# A nanobody against a YcfA family protein

Our starting design is a 120-residue nanobody that sets its three binding loops, the CDRs, and part of its framework against a helix and nearby loops of a YcfA family protein.

Here is the target: MPAWKAIKWRELVIFLKEAGFEGPYSGGKHQYLVKGELKLTIPNPHEADISIGLLSKILKQAHISRDEWEKL

And here is the starting design: EVQLVESGGGLVQPGGSLRLSCTTSTSVLSFSLMGWYRQAPGKQRELVASIFKDGGTIYADSMKGRFTISRDNARNTVFLEMNNLTTEDTAVYYCNAYLRIGPGRLQEYWGQGTQVTVSS

In silico complex, binder last:
């Protein structure tokens, strides 16, 4: 999965869990994943793709570099 | 070759219940994620519920509390229990699965669908 493609919400979560995140958990208006003390907010499930821009923002908050993401 | 076969659809009255099954040709634990989607006439396909390899589950907000996804590893089957059905639940229900086929690579599979019709 090249980092510069829109991806499905479920694919995003699959790869984040492979990177060591746990979840998802419901926090009312948002869902989130957890890795250690890091709490990562993600969009709610939907069919629309996660944009490249949103993916980049999520990965930055997750402390996942583009190089690390592309190796998953 | 991976195959997903849905069953259990049919006609049910409002307030009724149905249990859908999705049987796979491969161990259900091989998939990173399995789930159920539905598509009503004139609408986009939408998530109903998913189950991750580790057993974690996700439900669309509108289905929470009425629908339950579960897995029987010995039978290679994922279930969707649907309760308190309304006419708005009428749709074709599709089984979906993701198989990891390499680093950064997922292969998606779909079943052919099973019709659920809720009508008095």
């Amino acid at each position: 999965m090249p980092a510069w493609k829109a991806i499905k919400w479920r694919e995003l979560v699959i790869f984040l869990k492979e990177a060591g995140f746990e979840g998802p958990y419901s926090g009312g208006k948002h869902q989130y994943l957890v890795k250690g003390e890091l709490k990562l907010t993600i969009p709610n499930p939907h069919e629309a793709d996660i944009s490249i821009g949103l993916l980049s923002k999520i990965l930055k908050q997750a402390h996942i570099s583009r190089d690390e993401w592309e190796k998953l | 070759e991976v195959q997903l076969v849905e069953s259990g659809g049919g006609l049910v009255q409002p307030g009724g219940s149905l249990r859908l099954s999705c049987t796979t040709s491969t161990s259900v634990l091989s998939f990173s994620l399995m789930g159920w989607y539905r598509q009503a006439p004139g609408k986009q396909r939408e998530l109903v519920a998913s189950i991750f390899k580790d057993g974690g589950t996700i439900y669309a907000d509108s289905m929470k509390g009425r629908f339950t996804i579960s897995r029987d590893n010995a039978r290679n089957t994922v279930f969707l229990e649907m309760n308190n059905l309304t006419t708005e639940d009428t749709a074709v229900y599709y089984c979906n699965a993701y198989l990891r086929i390499g680093p950064g690579r997922l292969q998606e599979y779909w079943g052919q669908g099973t019709q659920v019709t809720v009508s008095s």

Numbering runs sequentially along each chain, not by an antibody scheme. Every structure and change in binding comes from a prediction model, and none is measured.

The target helix presents hydrophobic Ile14 amid charged neighbours. The binder covers it with Ser32, Leu33, Tyr98 and Leu106, with Phe52 lying alongside. Around them, binder Asp54 pairs with target Lys17, binder Arg100 with target Glu18, and binder Glu108 with target Lys8 and Arg10.

Each trial mutates the best design so far, which we call the parent sequence.

## CDR2 and the loop beyond the helix

We begin with G56V, whose predicted affinity exceeds that of the parent sequence. Glycine here has no lasting contact, whereas valine rests against target Gly23. A glycine leaves the target's backbone exposed, and a small hydrophobic side chain plausibly covers it well. We keep Val56.

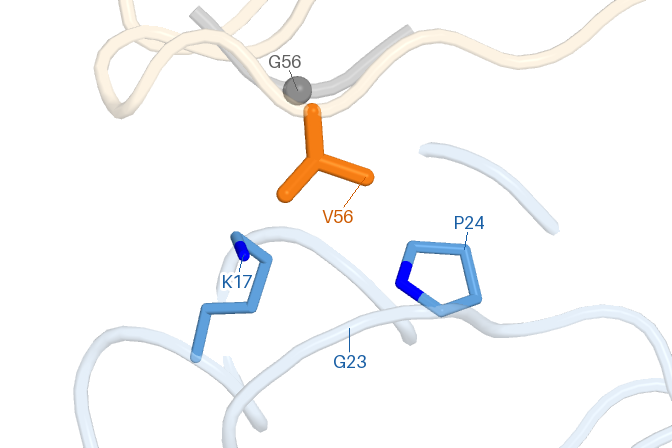
G56V near target Gly23 and Pro24, with the old residue gray, the new one orange and the target's residues blue. The close-ups each come from a single predicted structure, whose polar contacts are dashed; the description keeps to bonds found in a majority of the models.

## Along the helix, from target Arg10 to Lys17

The Y98K form of the binder is predicted to grip the target less tightly. Tyrosine hydrogen-bonds to target Arg10 and lies against it, Glu11 and Ile14; lysine keeps only Glu11 and Ile14. Binder Glu108 also loses its salt bridge to that arginine, suggesting that positive charge is unwelcome here.

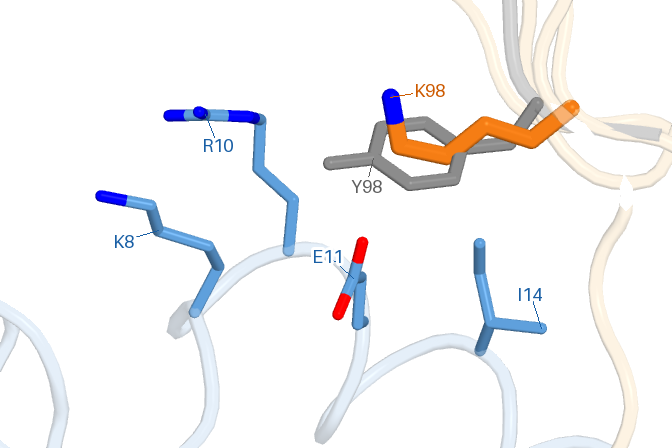
Y98K among target Arg10, Glu11 and Ile14.

Next comes D54Q in CDR2, which our model estimates greatly diminishes binding. Glutamine still touches target Lys17, but being neutral, it cannot form aspartate's salt bridge. The charge seems to be what counts.

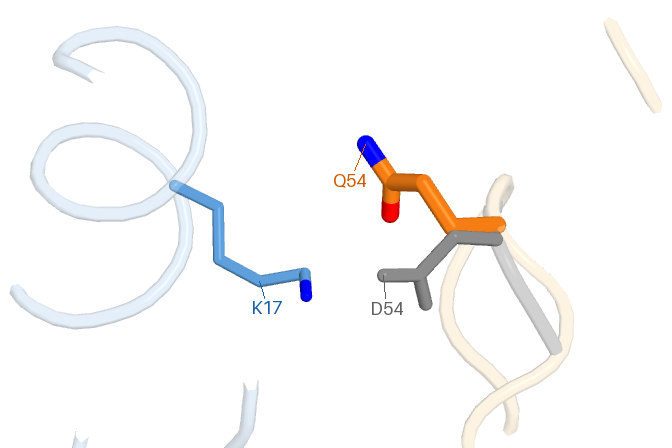
D54Q beside target Lys17.

Back in CDR3, the predicted affinity conferred by Y98D roughly equals that of the parent sequence. Aspartate makes a salt bridge with target Arg10 and still touches Ile14, but gives up Glu11. Better charge pairing may offset the loss of the ring. The parent sequence stays as it is.

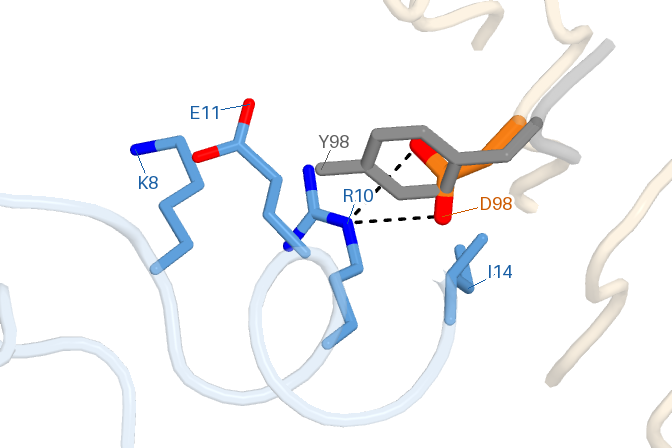
Y98D with target Arg10, Glu11 and Ile14.

## The helix and the target's chain ends

The form carrying F52L and P103R is expected to hold the target less tightly. In CDR2, leucine keeps phenylalanine's contacts with target Val13 and Lys17 but misses Pro24, and binder Val56 loses target Gly23. In CDR3, where proline only grazes the target's chain ends, arginine makes a backbone hydrogen bond to Met1 and leans on Lys71 and Leu72. The losses may outweigh the gains, though we cannot separate the mutations.

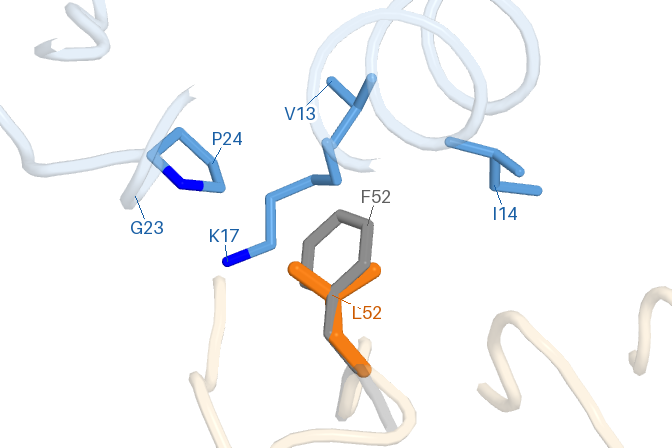
F52L near target Val13, Lys17 and Pro24.

For Y98R, our model estimates weaker binding. Arginine gains a salt bridge to target Glu11, but replaces tyrosine's hydrogen bond to target Arg10 with a close approach of like charges. As with lysine, binder Glu108 loses its bridge, so repulsion is a likely cause.

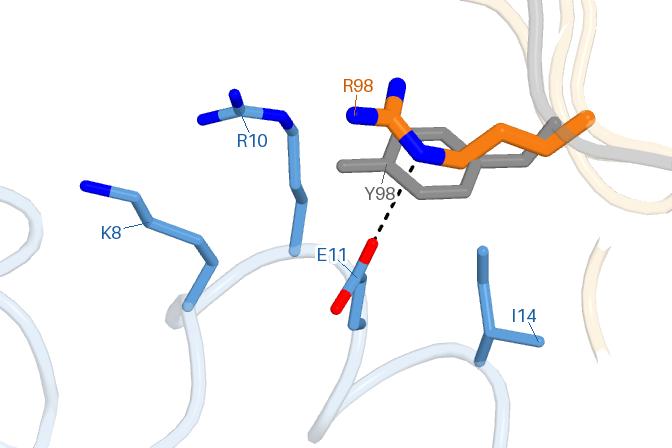
Y98R beside target Arg10 and Glu11.

The computed affinity conferred by D54G trails far behind that of the parent sequence. With no side chain, glycine forfeits the salt bridge to target Lys17 and offers no contact in return.

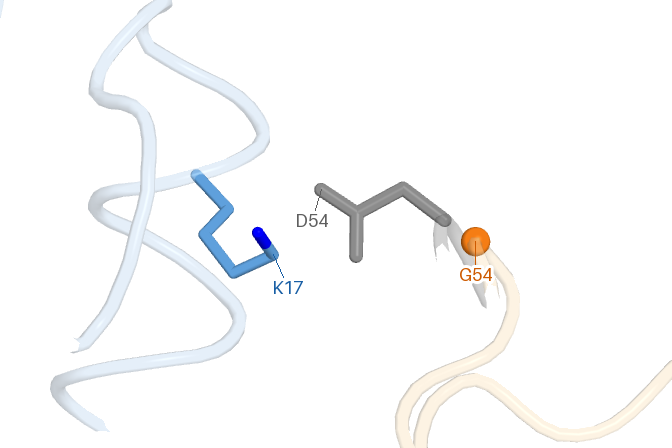
D54G and target Lys17.

With D54S and P103V together, the binder's modelled grip is weaker. Serine exchanges the salt bridge to target Lys17 for a hydrogen bond, while valine trades proline's glancing contacts for one with target Lys71. Either could explain why this loss is milder than the others at position 54. Asp54 stays.

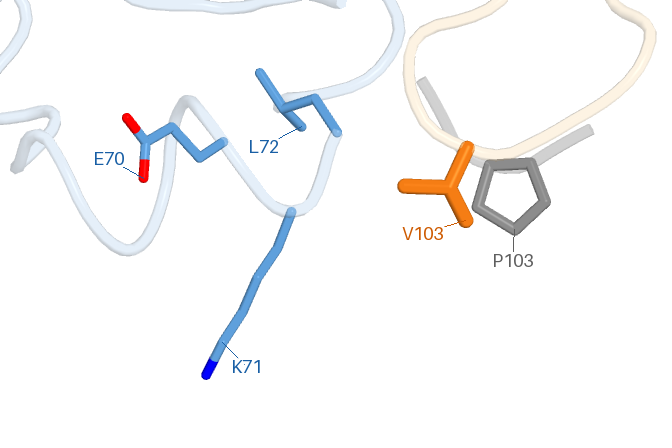
P103V near target Glu70, Lys71 and Leu72.

## The face around target Ile14

Now take L33Y with Y98D, a pair our model estimates boosts binding. Tyrosine in CDR1 touches target Arg10 and Ile14, as leucine does in the parent sequence, and aspartate again bridges to Arg10. Binder Phe52 gains target Trp9 and Ile14, and binder Ile58 reaches target Gln31. Since Y98D alone changes little, the gain points to Tyr33, at least alongside Asp98, perhaps because its ring fills this face better. We carry both forward.

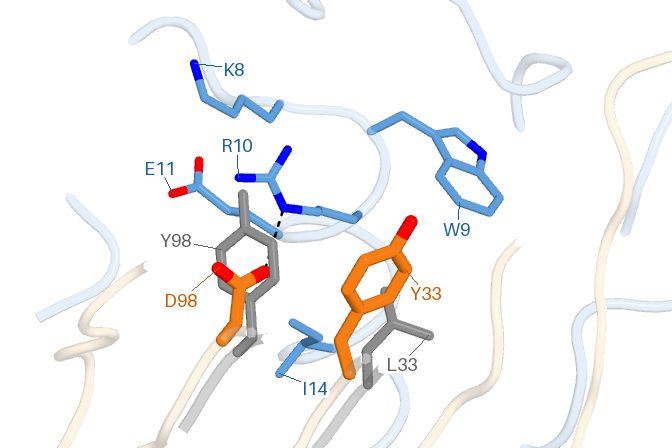
L33Y and Y98D around target Trp9, Arg10 and Ile14.

The predicted affinity conferred by F52W with R100G falls far below that of this new parent sequence. Tryptophan keeps phenylalanine's partners, though binder Ile58 loses target Trp9. Glycine gives up arginine's salt bridge to target Glu18 and its contact with Phe15.

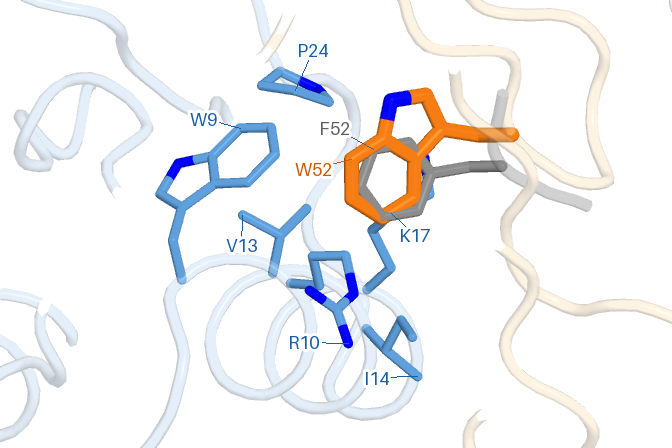
F52W among target Trp9, Val13, Lys17 and Pro24.

What about F52W alone? This form is predicted to grip less tightly. The larger ring adds target Arg10, yet binder Ile58 again loses target Trp9, possibly through crowding. The drop is smaller than for the pair, implying that R100G does harm too.

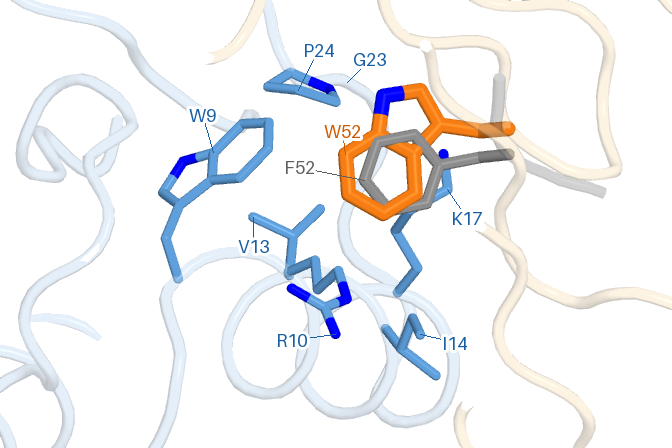
F52W with target Trp9, Arg10 and Pro24.

## Target Glu18 and the C-terminal helix

Our model estimates that K53R leaves binding about the same. Lysine has no persistent partner, and arginine merely brushes target Glu18, so this position looks peripheral. Lys53 remains.

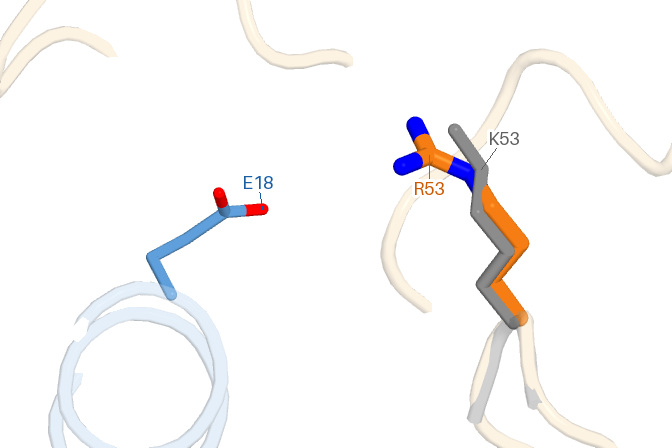
K53R near target Glu18.

The predicted affinity conferred by R100K with G104Q exceeds that of the parent sequence. Lysine lies against target Phe15 and Glu18 without arginine's salt bridge. Glycine at 104 offers only backbone hydrogen bonds, to target Met1 and Leu72. Glutamine loses Met1 but keeps Leu72, nestles against target Phe15, Trp69 and Glu70, and adds hydrogen bonds to Trp69 and Leu72. Its amide, both donor and acceptor, may suit the exposed backbone there, but neither mutation is tested alone. Both are kept.

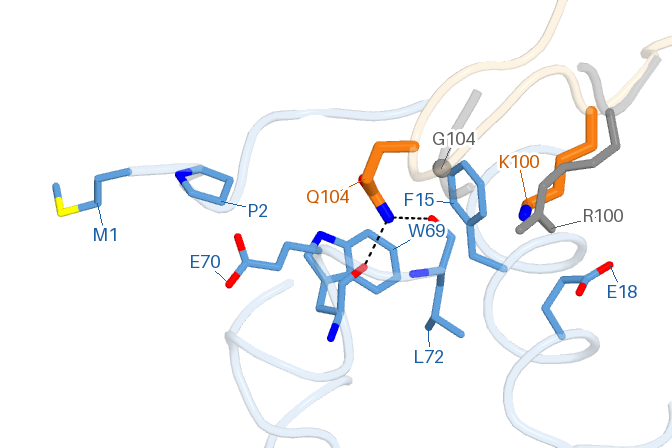
R100K and G104Q with target Phe15, Glu18, Trp69 and Leu72.

## The patch around target Trp9 and Arg10

The F52P form is expected to grip the target far less tightly. Phenylalanine spans target Trp9, Val13, Ile14, Lys17 and Pro24, while proline reaches only Lys17. That probably leaves a hydrophobic patch uncovered, and proline may also distort CDR2.

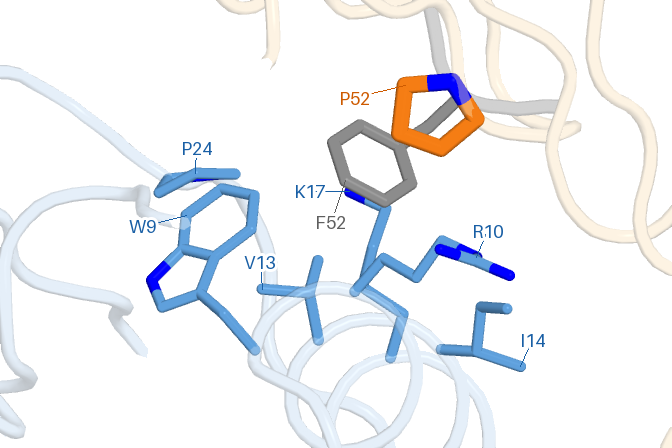
F52P facing target Trp9, Val13, Ile14, Lys17 and Pro24.

For S50F with E108G, our model estimates greatly diminished binding. Serine only skims target Trp9, whereas phenylalanine presses on Trp9 and Arg10. Glycine removes glutamate's salt bridge to that arginine, and binder Asp98 loses its packing against target Arg10 and Ile14. Crowding, lost charge or both could be responsible.

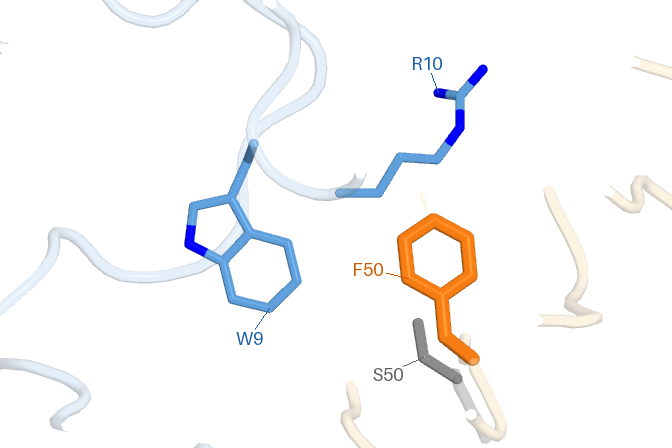
S50F beside target Trp9 and Arg10.

With Y33N and F52L, the computed affinity trails that of the parent sequence by a wide margin. Asparagine keeps target Ile14 but loses Arg10, and leucine touches only target Arg10 and Lys17. New hydrogen bonds form elsewhere, but apparently cannot make up for the aromatic rings.

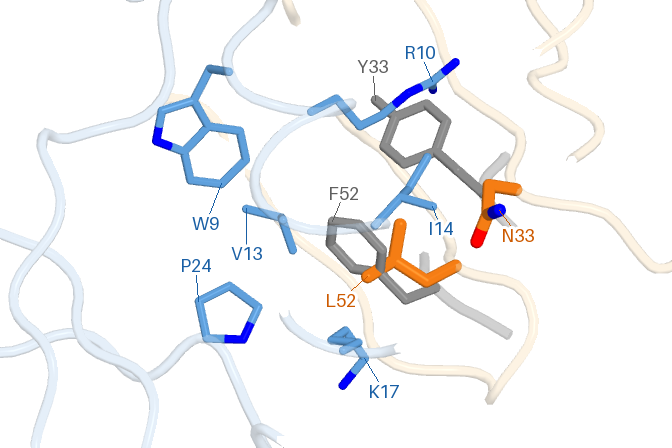
Y33N and F52L near target Arg10, Ile14 and Lys17.

## The interface as a whole

The best design carries L33Y, G56V, Y98D, R100K and G104Q. It is predicted to bind far better than the start, and its interface is modelled with confidence.

Its sequence is: EVQLVESGGGLVQPGGSLRLSCTTSTSVLSFSYMGWYRQAPGKQRELVASIFKDGVTIYADSMKGRFTISRDNARNTVFLEMNNLTTEDTAVYYCNADLKIGPQRLQEYWGQGTQVTVSS

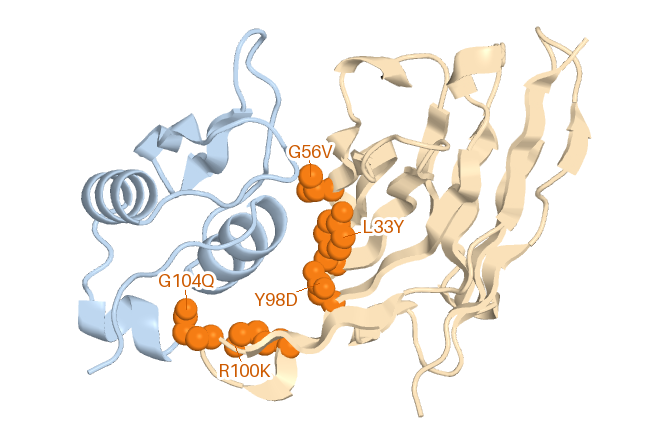
The final complex, with the target pale blue, the binder pale orange and side chains that differ from the start as orange spheres.

So what does this target want? The predictions favor aromatic cover for its helix, from binder Phe52 and Tyr33, with small hydrophobic Val56 against the adjoining loop. They favor acidic partners for its positive charges: binder Asp54 for target Lys17, and binder Asp98 and Glu108 for target Arg10, although tyrosine serves about equally at 98 when position 33 is leucine. Toward the target's C-terminus, they favor binder Gln104 together with a long, basic side chain at 100.

They disfavor a positive charge at binder position 98, a neutral residue at 54, glycine at 100, and bulk at 50 combined with loss of the acid at 108. At 52, they prefer phenylalanine to every replacement tried, larger or smaller.